A tyrosine in a loop of major sperm protein, from Rhabditida nematodes, marks the site considered here, along with a nearby histidine, a glutamate and several prolines. A 91-residue minibinder meets this surface with its strands, its loops and its second helix.

Target sequence: MADKKQYIATDPPEKIKFRPDPQEEQKSYLKITNKSEMKQAFKVKCTRNDLFRIKPATGILDYNQTLTIALIYRGGQEKLPSEERHHFGVYHIPAPEGCTCEGAWAEHYGPPQGEHKLRVVWE

Starting binder: MEELLASRLPRSRLAAYDPSGLYRVYPLSPNAYAVGIGDYYHVIYYDSRGRARFFLFRRVGGRFRLLLRTRSRRRAKRRFRRVVRRVRRAQ

In silico complex, binder last:
Amino acid sequence: MADKKQYIATDPPEKIKFRPDPQEEQKSYLKITNKSEMKQAFKVKCTRNDLFRIKPATGILDYNQTLTIALIYRGGQEKLPSEERHHFGVYHIPAPEGCTCEGAWAEHYGPPQGEHKLRVVWE
Amino acid sequence: MEELLASRLPRSRLAAYDPSGLYRVYPLSPNAYAVGIGDYYHVIYYDSRGRARFFLFRRVGGRFRLLLRTRSRRRAKRRFRRVVRRVRRAQ
Repeated sequence: MADKKQYIATDPPEKIKFRPDPQEEQKSYLKITNKSEMKQAFKVKCTRNDLFRIKPATGILDYNQTLTIALIYRGGQEKLPSEERHHFGVYHIPAPEGCTCEGAWAEHYGPPQGEHKLRVVWE
Repeated sequence: MEELLASRLPRSRLAAYDPSGLYRVYPLSPNAYAVGIGDYYHVIYYDSRGRARFFLFRRVGGRFRLLLRTRSRRRAKRRFRRVVRRVRRAQ
């Protein structure tokens, strides 16, 4: 694998916690910080949109900007969806001056500049 | 413009060729960056009106040769896709 340079820091760095209550709607929070020298267009995705919701799911982070993202477990299940592995992925690319978030993603070629996977845990 | 962009491409990156074939992203300026594989660099530049411009460079020795300059995203991506295939076949 090629060197992986960290351009966005996440807090927490590896895990998103929800209580082991399958029925209750729950929120957990993820802070993302742009540590690179360019603005970054980001997308946050989850394994299943019917189980989770993300607010906001996209945007542009300015230099040194930190943004708090709400990660929502929708609840309403009879049992925990723990038989599957779930995660949130943070993906980002440079957002040069003059571009929109959508435009940056449309113009970018290849894989994202970075990808940060955060595993869902039920504790 | 292409000389200025080329002057900002990574020269100390020995293209100690990445066997994984992964693309690398290189910030060049606030309004430009490159996606590189092997000795090839696909540059995306936004002008003052927010319009994207595309360049393809190849590193040859210690210099960068311009292979394509276009305003067409489609043409630029198509040309770079061919480059990526060539680089991967040579691995």

All structures and outcomes here are computed, so each statement about binding is a prediction from a modelled interface, not a measurement. Every mutant is made from the best design so far, initially the starting binder, and compared with it. Substitutions are always in the binder and carry forward only where stated.

Q: What does I44V, in the third strand, do?

A: Predicted binding is much weaker. Binder I44 rests against target E107, whereas the valine mutant has no reliable placement on the target. Valine is just one carbon smaller, which suggests that this contact needs the full reach of isoleucine.

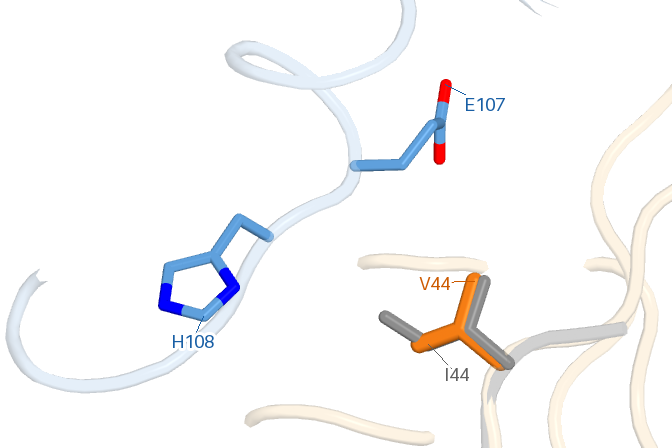
I44V is shown with target E107 and H108, with the old side chain gray, the new one orange and target residues blue. These views use one predicted model apiece and draw its polar contacts as dashes; a bond that most other predictions lack is treated as absent in the text.

Q: How does Y33F, in the second strand, fare?

A: This mutant is a far poorer predicted binder. Binder Y33 lies against target P94, P96 and H108 and hydrogen-bonds to the histidine. Phenylalanine keeps the ring but lacks the hydroxyl, and no convincing complex forms, so the hydrogen bond is probably important.

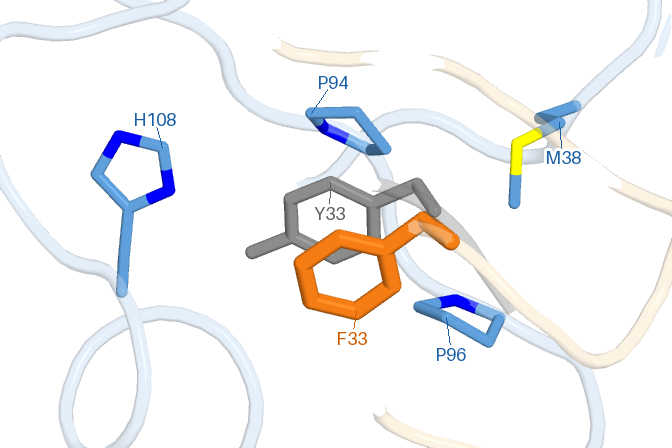
Y33F is shown with target M38, P94, P96 and H108.

Q: What follows from S29E, in the first strand?

A: It is predicted to diminish binding. Binder S29 only grazes target M38, and the mutant's position on the target is uncertain. A longer, charged side chain may be awkward here, but so faint a contact explains little.

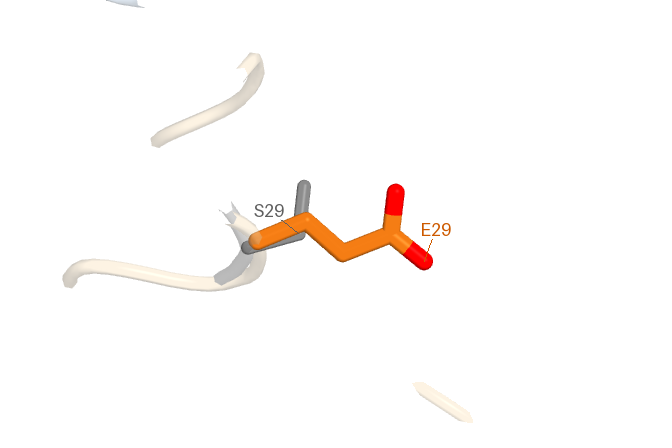
S29E is shown with no target residue close enough to draw.

Q: What about I44L/A52M, in the third and fourth strands?

A: Predicted affinity is far lower. Binder I44 and A52 both touch target E107, and the mutant does not dock convincingly. Leucine branches differently and methionine adds bulk, so either could spoil the fit around the glutamate. Their effects cannot be separated.

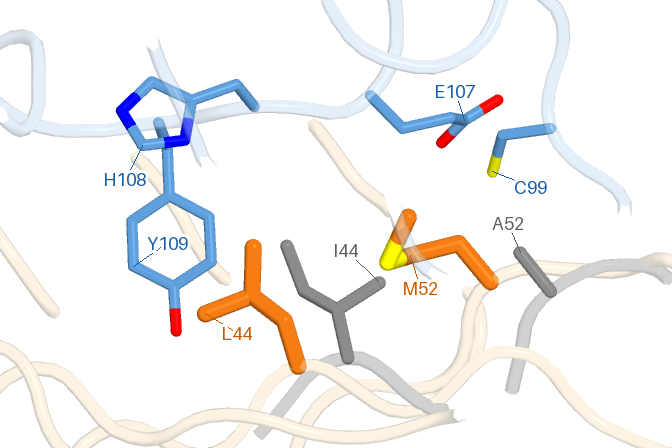
I44L/A52M appears with target C99, E107, H108 and Y109.

Q: How does the binder respond to V35M, in the second strand?

A: The substitution is predicted to be very harmful. Binder V35 lightly brushes target H108 and Y109, while methionine leaves no trustworthy bound arrangement. Its long, flexible chain may fit poorly, or may support the strand less well than valine, which branches at its beta carbon.

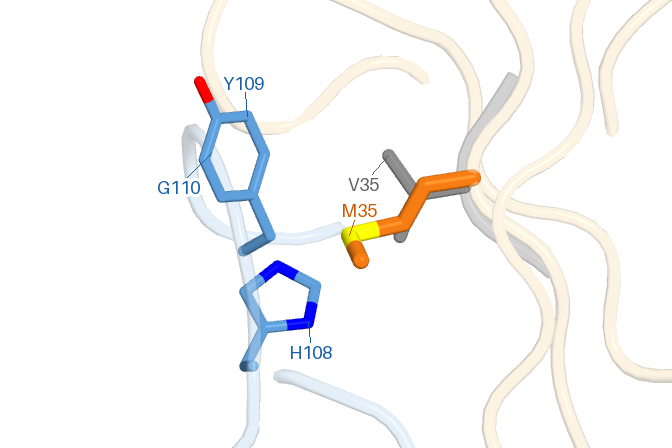
V35M, laid onto the earlier design's pose, is shown with target H108, Y109 and G110.

Q: What happens with N31R/R73E, in a loop and the second helix?

A: Predicted binding is much weaker. Binder N31 hardly reaches target P96 and E97, but R73 contacts target A106 and forms a salt bridge with E107. The mutant cannot be placed reliably. Putting one negative charge near another is a likely cause, although N31R may contribute.

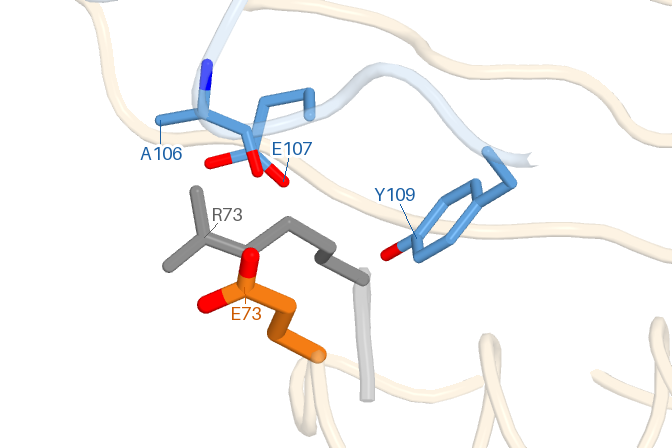
R73E is shown with target A106, E107 and Y109.

Q: What does V35I do in the second strand?

A: Predicted binding is about the same, and the substitution is not kept. Valine's faint contacts with target H108 and Y109 give way to firmer packing against Y109. Isoleucine shares valine's beta branching, which may be why it is tolerated where methionine is not.

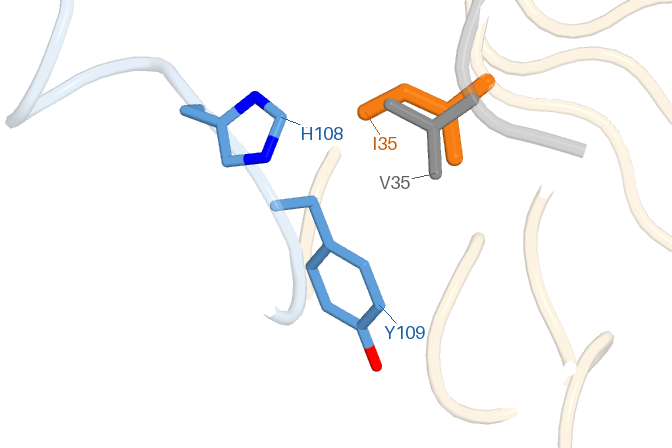
V35I appears beside target H108 and Y109.

Q: How does Y23M/P27F, in a loop and the first strand, compare?

A: It is a poorer predicted binder. Binder Y23 lies along target Y109, G110 and P111, while P27 skims target M38. The mutant's contacts are uncertain. Aromatic rings stack well against proline and backbone, so losing the tyrosine could matter, as could replacing the compact, rigid P27.

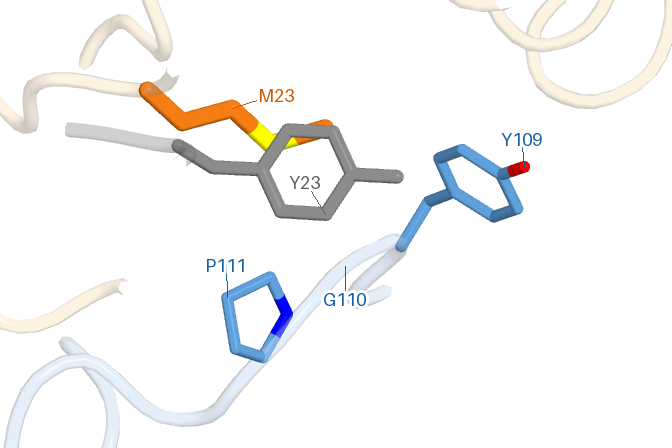
Y23M is shown with target Y109, G110 and P111.

Q: What is the effect of V84M, in the second helix?

A: Predicted affinity is lower. Binder V84 sits at the fringe of target Y109, and with methionine no dependable complex emerges. The longer side chain might crowd the tyrosine, but the contacts give no clear reason.

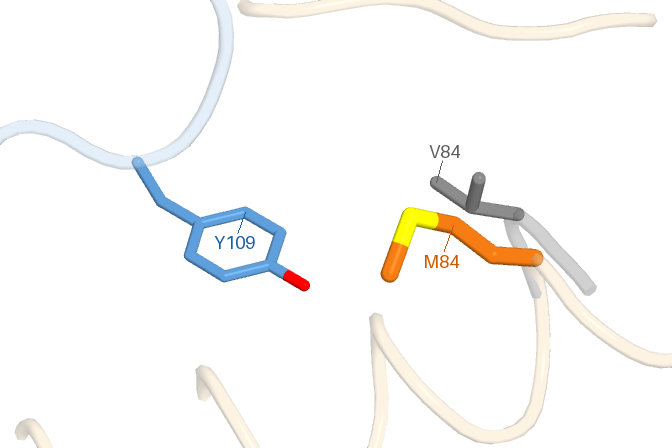
V84M appears beside target Y109.

Q: What comes of D18A/Y33V, in a loop and the second strand?

A: The pair is predicted to diminish binding greatly. Binder D18 has no lasting target contact, whereas valine at 33 removes both the ring against target P94 and P96 and the hydroxyl that bonds to H108. The mutant finds no clear docking position. Given Y33F, position 33 is the likelier cause.

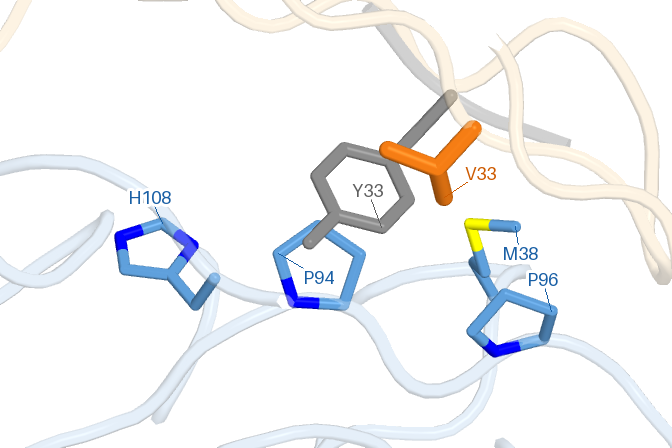
Y33V is shown with target M38, P94, P96 and H108.

Q: And Y23W/Y33L, also in a loop and the second strand?

A: Predicted binding is weaker. Tryptophan enlarges the ring that meets target Y109, G110 and P111, and leucine cannot hydrogen-bond to target H108. With no credible model of the bound mutant, it is unclear why the drop is smaller than for the other mutants at 33.

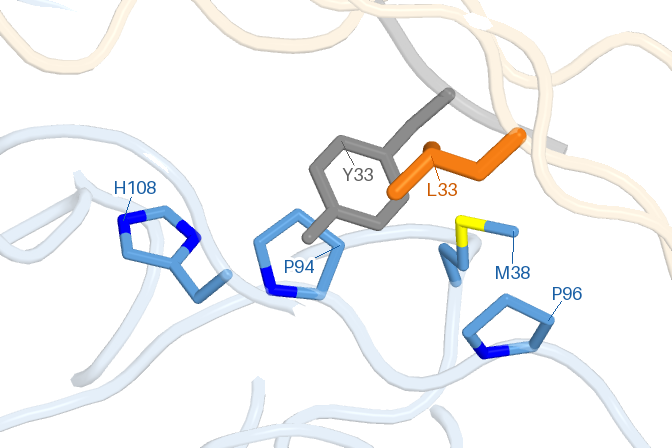
Y33L appears with target M38, P94, P96 and H108.

Q: How does S29R/R73E, in the first strand and second helix, fare?

A: This is a much poorer predicted binder. Arginine replaces a serine that scarcely meets target M38, and glutamate again replaces the salt-bridge partner of target E107. No reliable complex results. Two large losses sharing R73E point to the charge reversal, though neither tests it alone.

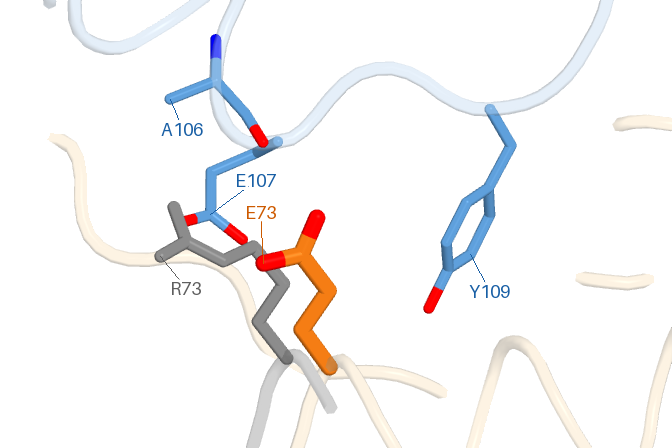
R73E appears with target A106, E107 and Y109.

Q: What does V25I, in the first strand, do?

A: It is predicted to boost binding, and this mutant becomes the best design so far. Binder V25 touches target P94 and Q113, and isoleucine keeps both contacts while also reaching H108. The extra carbon plausibly fills space beside the histidine while preserving the branching that suits a strand.

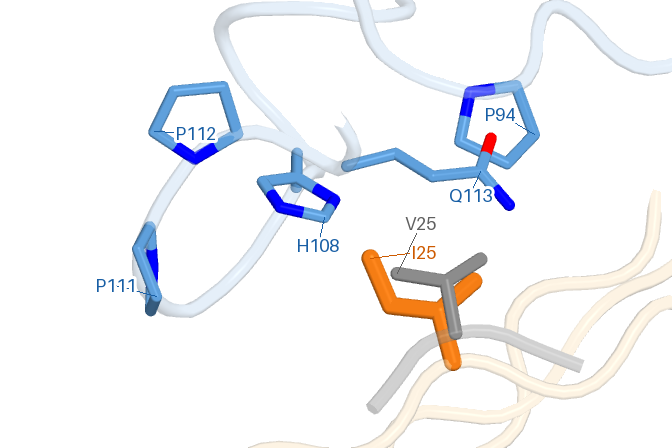
V25I is shown with target P94, H108, P111, P112 and Q113.

Q: With V25I in place, what does R81L do in the second helix?

A: It is predicted to be harmful. In this background binder R81 only brushes target Y109, as does leucine. Elsewhere, binder R8 gains a salt bridge with target E37 and binder P27 settles against the same glutamate, but binder K77 loses its contact with Y109. A looser fit around the tyrosine may outweigh those gains.

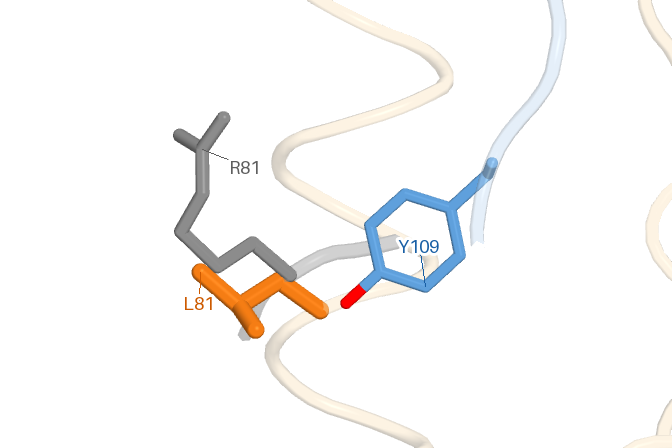
R81L is shown beside target Y109.

Q: What happens with A16S/F80A, in a loop and the second helix?

A: Predicted binding is stronger, and both substitutions join V25I in the best design so far. Binder A16 has no stable contact, while serine just reaches target Y7 and Q113. Alanine at 80 still touches target Y109, as phenylalanine does. Binder I37 now also meets Y109, R81 gains a backbone hydrogen bond with it, and R8 forms a salt bridge with target E37. Removing the bulky ring may let Y109 nestle closer, but neither substitution is tested alone.

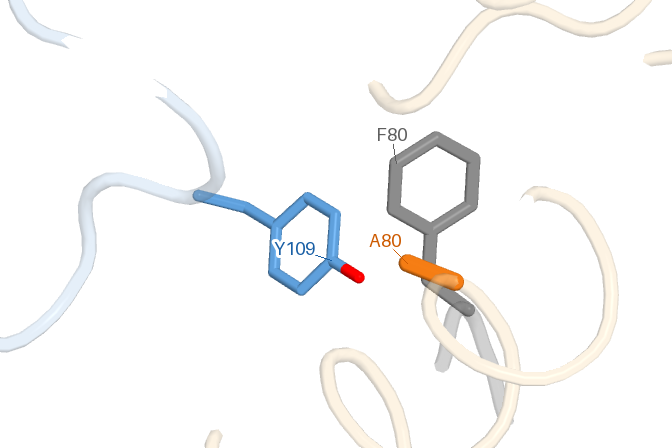
F80A appears beside target Y109.

Q: What is the effect of Y17R, in a loop?

A: Predicted affinity is essentially unchanged, and the substitution is not kept. Binder Y17 shares a backbone-to-backbone hydrogen bond with target Q113 and lies against G114 and E115. Arginine holds no steady contact, and the bridge from binder R8 to target E37 also disappears. These contacts may therefore contribute little.

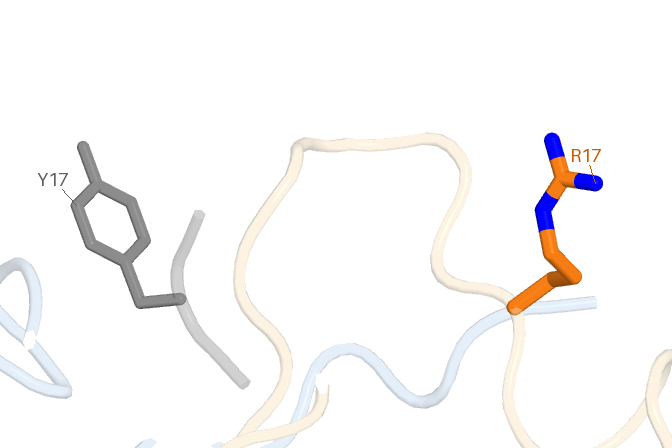
Y17R is shown with the old binder laid onto the new pose and no target residue close enough to draw.

Q: How does A32D/V35L, both in the second strand, compare?

A: Predicted binding is far weaker. Binder A32 lightly touches target M38 and P96, and V35 grazes target H108 and Y109. The mutant has no well-defined bound position. Aspartate brings charge near nonpolar side chains, and leucine, like methionine, lacks beta branching, so either could be responsible.

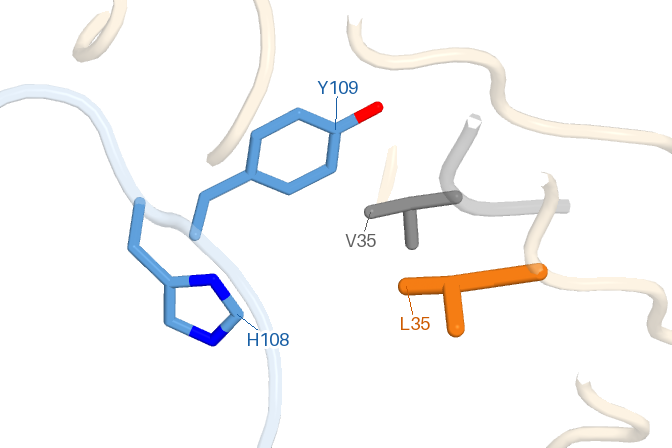
V35L is shown with target H108 and Y109.

The best design overall carries A16S/V25I/F80A. It is a far better predicted binder than the start, and its interface is modelled with confidence.

Final sequence: MEELLASRLPRSRLASYDPSGLYRIYPLSPNAYAVGIGDYYHVIYYDSRGRARFFLFRRVGGRFRLLLRTRSRRRAKRRARRVVRRVRRAQ

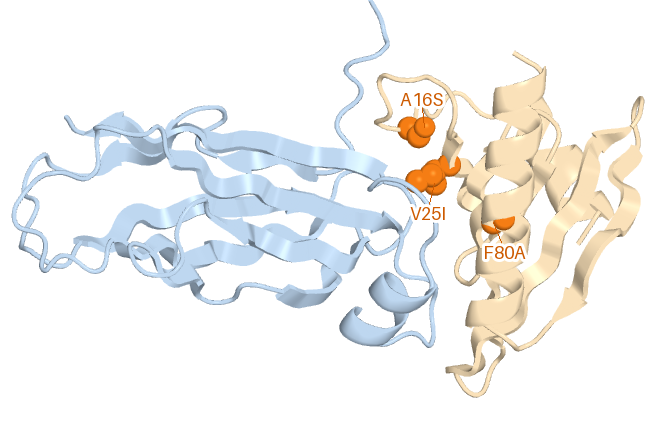
The whole final complex is shown with the target pale blue, the binder pale orange and the side chains of A16S/V25I/F80A as orange spheres.

The predictions favor a binder that fits closely around target E107, H108 and Y109 and the nearby prolines. For target H108, P94 and P96, they favor tyrosine at binder position 33, offering both a ring and a hydroxyl, with isoleucine at 25 alongside. Around target E107, they favor isoleucine at 44 and, on the less direct evidence of paired substitutions, a positive arginine at 73 and a small residue at 52.

Around target Y109, the favored binder has beta-branched valine or isoleucine at 35, arginine at 81 and valine at 84. Tyrosine at 23 and alanine at 80 also belong to this arrangement, though the case for each rests on paired substitutions, and alanine comes together with serine at 16. Binder position 17 appears more forgiving.

The predictions argue against removing the hydroxyl at 33, shortening the side chain at 44, or placing methionine at 35 or 84, glutamate at 29 or leucine at 81. Reversing the charge at 73 is probably also best avoided. At this site, a single carbon or hydroxyl can matter more to predicted binding than several contacts at the edge.